# Tuning an antibody Fv against a J domain-containing protein

Target sequence: MTYFTDVKEKRDLISKYRRLSLLYHPDKGGVLEKMQAINEEYNMLKHNFGKFPSDLRNVRVGNYVYVNSSTCLVTEVEEKLFVAKSLETNRVAMFAKDTGYGVFNFKIRAYAN

Starting design: VH: EVQLVESGGGLVQPGKSLKLSCEASGFTSRYPLEHWVRQAPGRGLESVAYIKTLTGTIKYADAVKGRFTVSRDNAKNLLFLQMNILKSEDTAMYYCARYDFDVHYWGQGTMVTVSS VL: DIQMTQSPSSLPASLGDRVTINCQASQDIKMALNWYQQKPGKAPKLLIYYANRLADGVPSRFSGSGSGRDSSFTISSLESEDIGSYYCQQYYGDPFTFGPGTKLEIK

Here is the predicted structure of the unmutated complex.
Amino acid sequence: MTYFTDVKEKRDLISKYRRLSLLYHPDKGGVLEKMQAINEEYNMLKHNFGKFPSDLRNVRVGNYVYVNSSTCLVTEVEEKLFVAKSLETNRVAMFAKDTGYGVFNFKIRAYAN
Amino acid sequence: EVQLVESGGGLVQPGKSLKLSCEASGFTSRYPLEHWVRQAPGRGLESVAYIKTLTGTIKYADAVKGRFTVSRDNAKNLLFLQMNILKSEDTAMYYCARYDFDVHYWGQGTMVTVSS
Amino acid sequence: DIQMTQSPSSLPASLGDRVTINCQASQDIKMALNWYQQKPGKAPKLLIYYANRLADGVPSRFSGSGSGRDSSFTISSLESEDIGSYYCQQYYGDPFTFGPGTKLEIK
């Protein structure tokens, strides 16, 4: 996640996409490669953003998960683990999909809805 | 294909410095934790230092704080252990390891001997 | 630091025996415990993670149990290739710490 790392809610995703499109559109003197990268990241996020997964094995970038009692945004997903960022504190942690616990940190645990 | 190889061990005098290297090959992404573990001859395993790769947080054993420093060259996929002010009790086989929580990779170790 | 102890420190056993090694932590570590095997002259190998989960490629005769302060490791039927030292290791608190090890020998 490169262009939308500061977005916390889906409406802010749409608003930021519109602002980035105005700044970097080729018709406005923007760089085509950068606009293409922005479009690709937006298209990946727009279907998943702000949704809770059915379980942690199905987690996608842009999903929400609970970590203890806080809502966190999933920013990276790998085969056995994922990364989530707290919407309140901006702290990041890595989580095991199979247990929900923080990787090498049992003081925190992620939950699907 | 996944392989860790330690180097830089040897015989040194007390008070001197030594830099260990760990070269990783066959890895495609970061691992959650990278670890230096040592074992004195005839003794058990001791954690020396590790890095939590997501945050860059580094933790050291009390016995080595202020003397040892962990660093990485991300482009070359190298992990380093700079060991300063070496003591006889630092004599050990030094292993590097990379941990995914259910899969651990270890090198074969490099021997460090601190002796007059 | 969380101190780890193991018992016994040395364990002679016969082929086919059921072998149990105990590990104790100085405080509650929940399920954050690994078990390693180390054969002479070799690097350690992960056998059990999360106190009771078998690592990939590890034979089913190995198992782990327990939580909190008390954990155990069991070989259901000892084989000759199981000779070596066994270490528990907590990863609940920083710094991670190992138990002192148990040397397993064939009688």

The site combines nonpolar strand residues of the target (Leu81, Val83, Val92, Ala93, Met94, Ala96) with loops bearing Val103, Phe104 and Phe106. Charged target residues include Glu76, Glu78, Lys80, Asp98 and Lys107.

All structures and binding effects here are computed, not measured. Numbering is sequential along each chain, and binder residues are marked VH or VL. Each step is compared with the reference, the best design so far.

## Step 1: VH Arg30Asn, VH Asp102Arg, VL Tyr50Ser

Do these changes make the binder stick better?

Result: No, predicted binding worsens, and no reliable pose emerges. In the reference, VH Arg30 and Asp102 form salt bridges with target Glu76 and Lys80, while VL Tyr50 rests against target Thr99, Tyr101 and Phe106. Removing one charge, reversing another and losing a ring could each hurt.

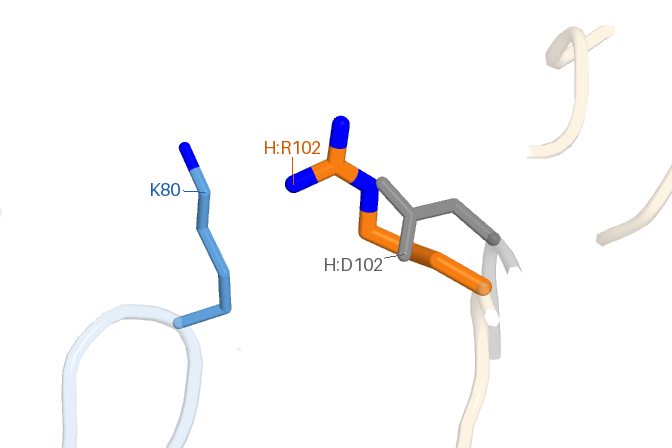
VH Asp102Arg beside target Lys80, with the old side chain gray, the new one orange and the target blue. Each close-up shows one of several predicted models, with close polar atoms joined by dashes; the description keeps to bonds found in a majority of the models.

## Step 2: VH Tyr99Arg, VL Arg53Pro, VL Tyr91Trp

Does the binder become less sticky?

Result: Yes, it is predicted to be less sticky, and its placement is uncertain. Both original tyrosines touch target Phe104, where added charge or bulk may fit poorly. Proline also cannot reproduce VL Arg53's salt bridge to target Asp98.

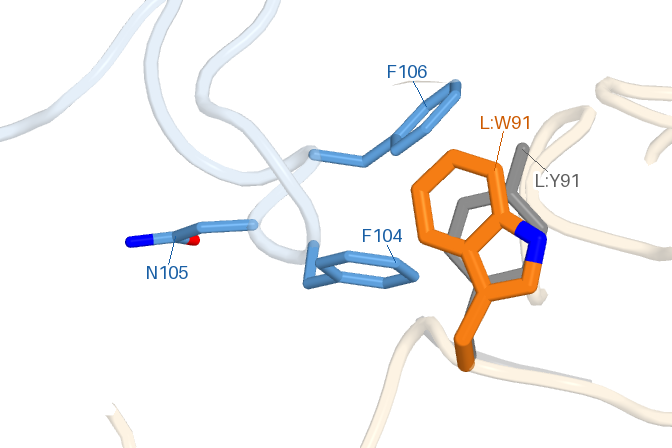
VL Tyr91Trp, overlaid on the reference pose, with target Phe104, Asn105 and Phe106.

## Step 3: VH Phe101Tyr, VL Arg53Ser

Is this pair predicted to strengthen or weaken binding?

Result: Neither; predicted binding stays about the same. VH Tyr101 still packs against target Leu81, Ala96 and Val103 and adds a hydrogen bond to Asp98. VL Ser53 gives up the salt bridge to that same aspartate, so gain and loss may cancel.

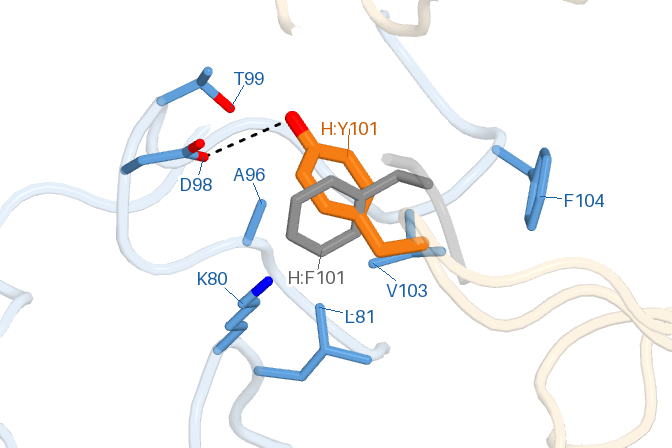
VH Phe101Tyr among target Leu81, Ala96, Asp98 and Val103.

## Step 4: VH Pro32Gly, VL Tyr91Gly

Is this an upgrade?

Result: No, a predicted downgrade, without a dependable pose. VH Pro32 normally meets target Met94, Val103 and Phe104, and VL Tyr91 meets Phe104 and Phe106. Glycines probably leave gaps and loosen both loops.

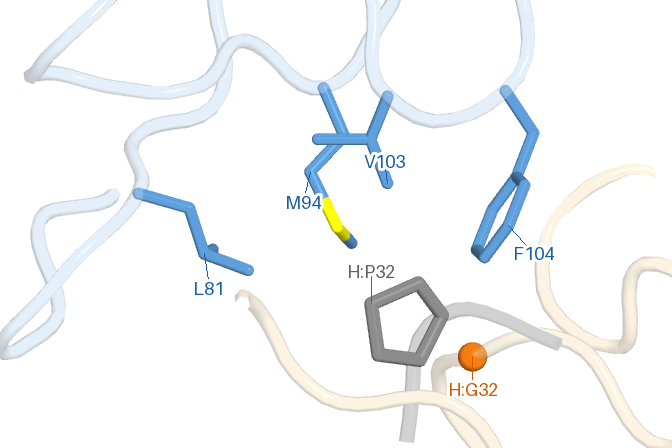
VH Pro32Gly, overlaid on the reference pose, with target Met94, Val103 and Phe104.

## Step 5: VH Arg30Ser, VL Tyr91Glu

Would these changes make the binder better?

Result: Probably not; it looks worse and cannot be placed confidently. Serine lacks the charge and reach that VH Arg30 offers target Glu76 and Met94. VL Glu91 would put a charge beside the target's phenylalanines, likely an unfavorable setting.

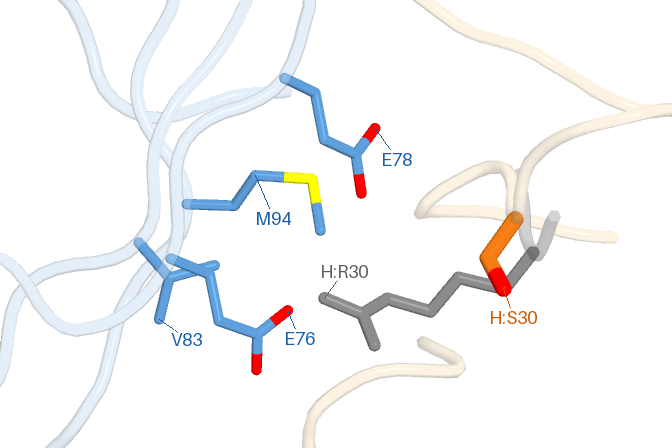
VH Arg30Ser, overlaid on the reference pose, with target Glu76 and Met94.

## Step 6: VH Asp100Glu, VL Tyr91Leu

Does this pair improve sticking?

Result: No, predicted binding stays roughly where it was. VH Asp100 only grazes target Leu81, and glutamate makes no lasting contact. VL Leu91 keeps target Phe104 but loses Phe106, while VL Tyr92 shifts from Phe106 to Lys107. A medium-sized nonpolar side chain seems sufficient at VL 91.

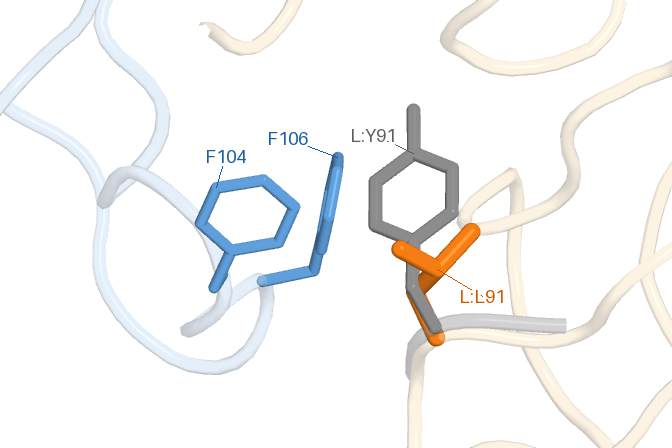
VL Tyr91Leu beside target Phe104 and Phe106.

## Step 7: VH Pro32Ile, VL Gly93Asp

Is this variant less sticky?

Result: No, it is predicted to be stickier and becomes the reference. VH Ile32 retains proline's contacts with target Met94, Val103 and Phe104. VL Asp93 forms a salt bridge with target Lys107, where glycine had no steady partner. That bridge is a plausible cause, though neither change is tested alone.

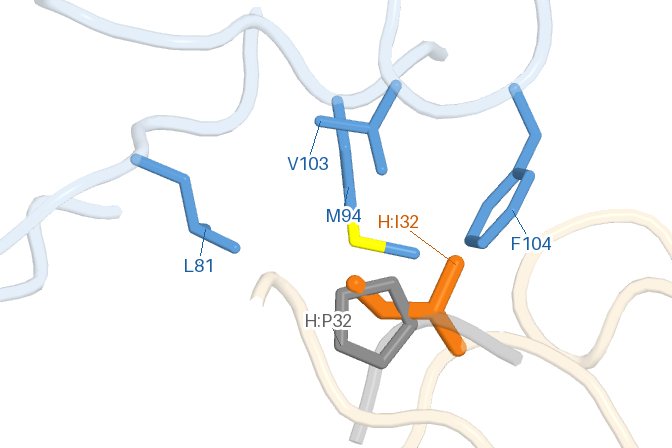
VH Pro32Ile against target Met94, Val103 and Phe104.

## Step 8: VH Tyr99Leu, VL Tyr50Ile

Should binding strengthen or weaken?

Result: Neither; the prediction hardly moves. VH Leu99 still meets target Phe104, and VL Ile50 keeps Phe106 while losing Thr99. VL Tyr92 gains contact with target Lys107. Nonpolar surface may matter more than aromaticity at the changed positions.

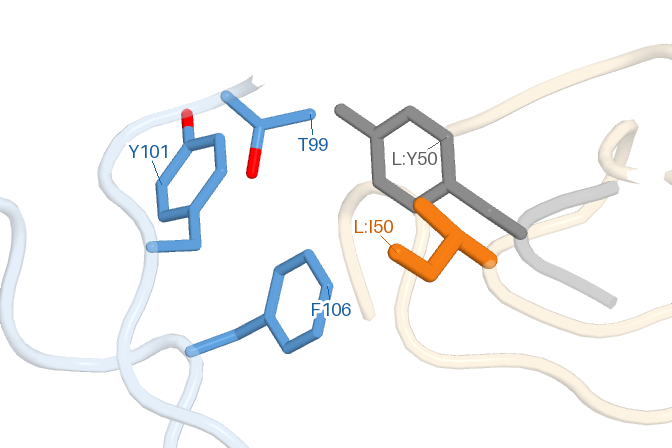
VL Tyr50Ile near target Thr99, Tyr101 and Phe106.

## Step 9: VH Phe101Ile, VL Tyr91Arg

Is this pair an upgrade?

Result: No, a large predicted downgrade, with no trustworthy pose. Branched isoleucine may not fill the space VH Phe101 occupies among target Lys80, Leu81, Ala96 and Val103. VL Arg91 would bring a charge to target Phe104 and Phe106.

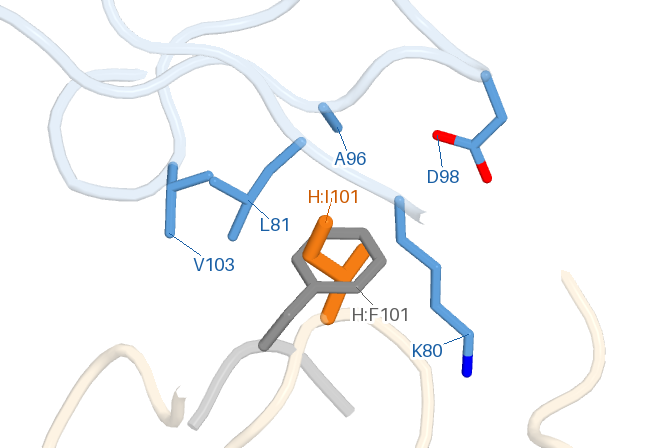
VH Phe101Ile with target Lys80, Leu81, Ala96 and Val103.

## Step 10: VH Asp100Glu, VH Phe101Tyr

Would this pair improve the binder?

Result: Probably, yes; it scores as a better predicted binder and becomes the reference. VH Tyr101 loses target Val103 but hydrogen-bonds to Asp98, this time with VL Arg53 still present. VH Lys52 replaces VH Tyr99 against target Phe104. Position 100 has no steady contact before or after, so the hydroxyl is the likelier, though unproven, contributor.

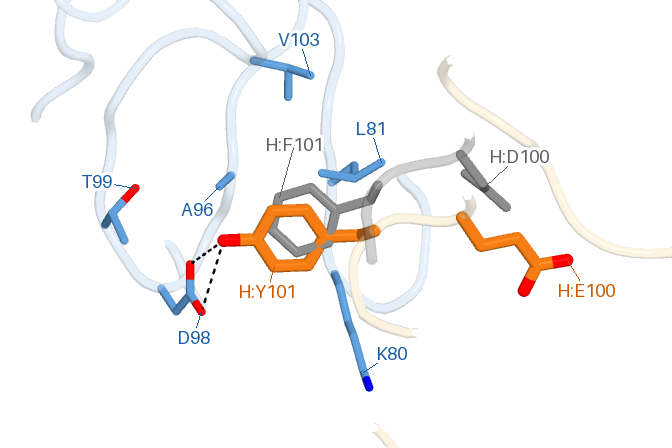
VH Phe101Tyr and Asp100Glu near target Lys80, Leu81, Ala96 and Asp98.

## Step 11: VL Arg53Ile, VL Tyr92Ile

Does the binder now stick better?

Result: No, predicted binding is far worse, and the pose changes. VL Ile53 lies against target Lys80 and Leu81 instead of bridging to Asp98, while VL Ile92 still touches Phe106. Step 3 tolerates losing this bridge, so that loss alone may not explain the drop.

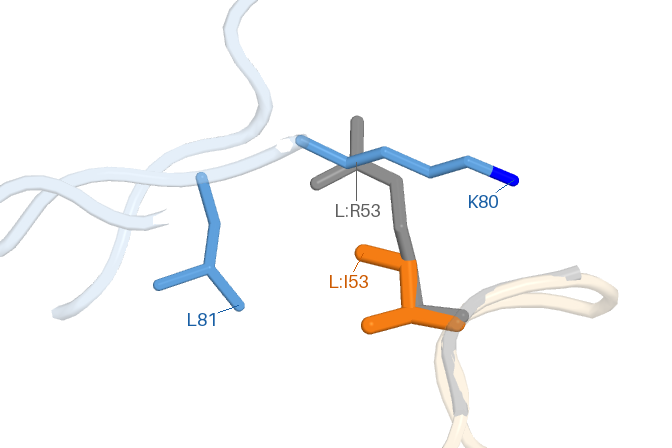
VL Arg53Ile with target Lys80 and Leu81, the old binder overlaid on the new pose.

## Step 12: VH Asp102Glu, VL Met31Ile

Does stickiness fall?

Result: No, the variant is predicted to be about equally sticky. VH Glu102 preserves the salt bridge to target Lys80, suggesting either acid serves. VL Ile31 newly touches target Phe106, but this and small shifts in VH packing bring no clear gain.

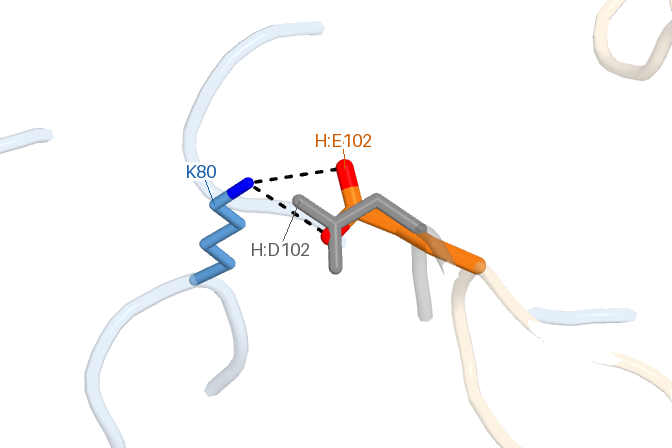
VH Asp102Glu beside target Lys80.

## Step 13: VH Leu33His, VH Tyr101Trp, VL Tyr92Phe

Do these changes strengthen or weaken binding?

Result: They are predicted to weaken it greatly, leaving the pose unresolved. Histidine brings polarity where VH Leu33 meets target Phe104. Tryptophan may crowd target Leu81 and Ala96, and lacks the hydroxyl that bonds to Asp98. VL Tyr92Phe, beside target Phe106, looks milder, but the effects cannot be separated.

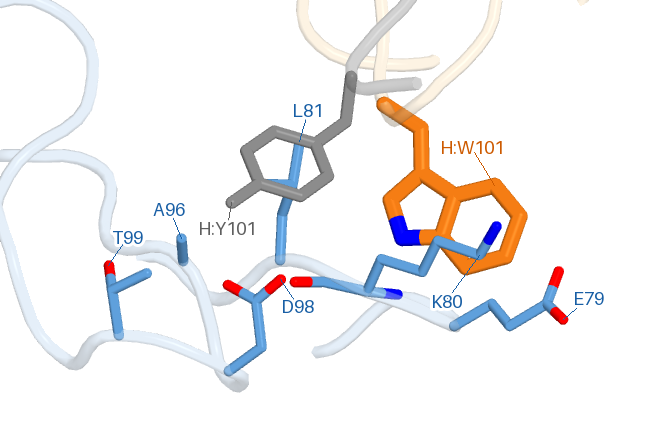
VH Tyr101Trp, overlaid on the reference pose, with target Lys80, Leu81, Ala96 and Asp98.

## Step 14: VH Tyr31His, VH Asp102Glu, VL Met31Ile

Is this combination an upgrade?

Result: No, more of a predicted sidegrade. As in step 12, VH Glu102 pairs with target Lys80 and VL Ile31 touches Phe106. The added VH His31, like the tyrosine it replaces, finds no steady target partner.

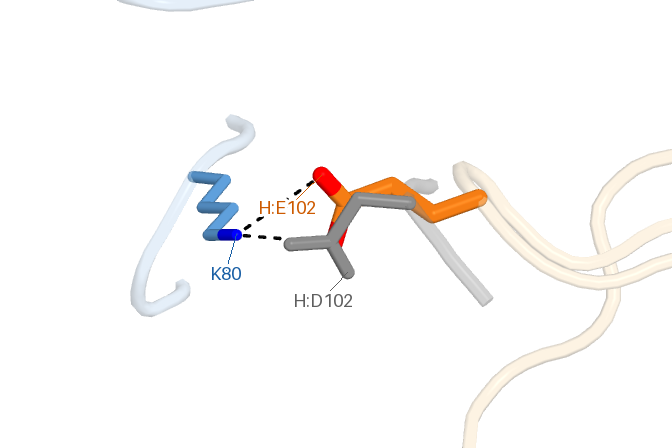
VH Asp102Glu next to target Lys80.

## Step 15: VH Arg30His, VH Leu54Thr

Would these changes help?

Result: Probably not; predicted binding looks worse. VH Arg30 bridges to target Glu76 and Glu78 and touches Met94, whereas histidine merely brushes Glu78. Smaller, more polar VH Thr54 scarcely reaches target Val92, Ala93 and Met94, which leucine covers. Both losses plausibly contribute.

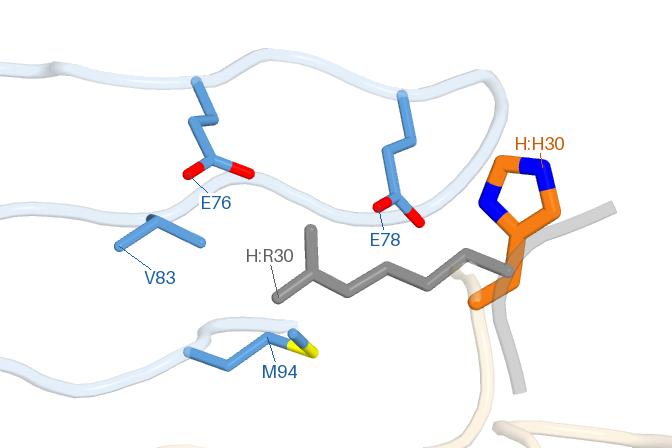
VH Arg30His near target Glu76, Glu78 and Met94.

## Step 16: VH Tyr31His, VH Ile32Pro, VL Asn52Ser

Does this trio make the binder stick better?

Result: Yes, predicted binding improves, and the changes are kept. VH His31 now hydrogen-bonds to target Glu76 and packs against it and Met94. The restored VH Pro32 only skims target Phe104, giving up isoleucine's packing, and VH Arg30 leaves Met94. VH Lys52 gains a hydrogen bond to target Phe104's backbone, and VH Leu54 reaches Val83. VL 52 has no steady contact either way.

Since His31 is idle beside Ile32 in step 14, proline may reshape the loop to present it.

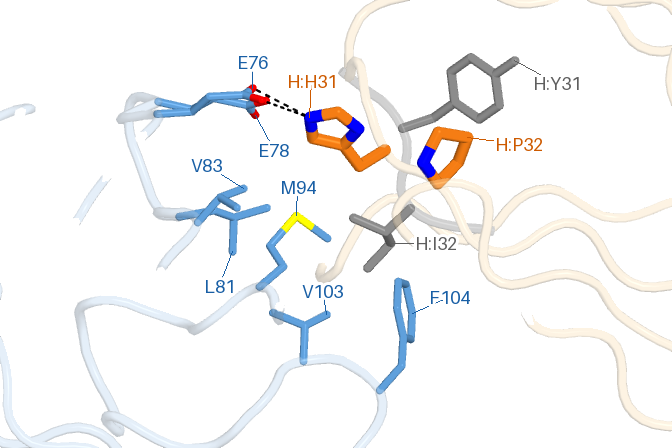
VH Ile32Pro and Tyr31His near target Glu76, Met94, Val103 and Phe104.

## The final design

Final sequence: VH: EVQLVESGGGLVQPGKSLKLSCEASGFTSRHPLEHWVRQAPGRGLESVAYIKTLTGTIKYADAVKGRFTVSRDNAKNLLFLQMNILKSEDTAMYYCARYEYDVHYWGQGTMVTVSS VL: DIQMTQSPSSLPASLGDRVTINCQASQDIKMALNWYQQKPGKAPKLLIYYASRLADGVPSRFSGSGSGRDSSFTISSLESEDIGSYYCQQYYDDPFTFGPGTKLEIK

The step 16 design is the best overall, carrying VH Tyr31His, Asp100Glu and Phe101Tyr with VL Asn52Ser and Gly93Asp. Its predicted binding is far better than the starting design's, with moderate confidence in the interface.

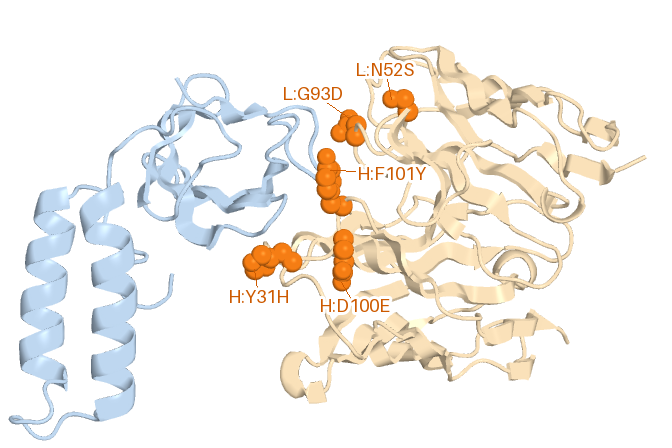
The final complex, with the target pale blue, the binder pale orange and side chains differing from the start as orange spheres.

## What this target wants

The predictions favor nonpolar cover for target Phe104 and Phe106, supplied by VH Leu33 and Tyr99 and VL Ala32, Tyr50, Tyr91 and Tyr92. Leucine appears tolerable at VH 99 or VL 91, and isoleucine at VL 50. They also favor VH Leu54 across the target's strands, and VH Tyr101, whose ring meets target Leu81 and Ala96 while its hydroxyl reaches Asp98.

Around these, they favor matching polar partners: VH Arg30 and His31 (alongside Pro32) for target Glu76, an acid at VH 102 for Lys80, VL Arg53 for Asp98, VL Asp93 for Lys107, and VH Lys52 for the Phe104 backbone.

They disfavor charges or glycines against the target's phenylalanines, isoleucine or tryptophan at VH 101, reversing the charge at VH 102, and shortening VH Arg30 or Leu54. Each warning is an inference from changes made in combination.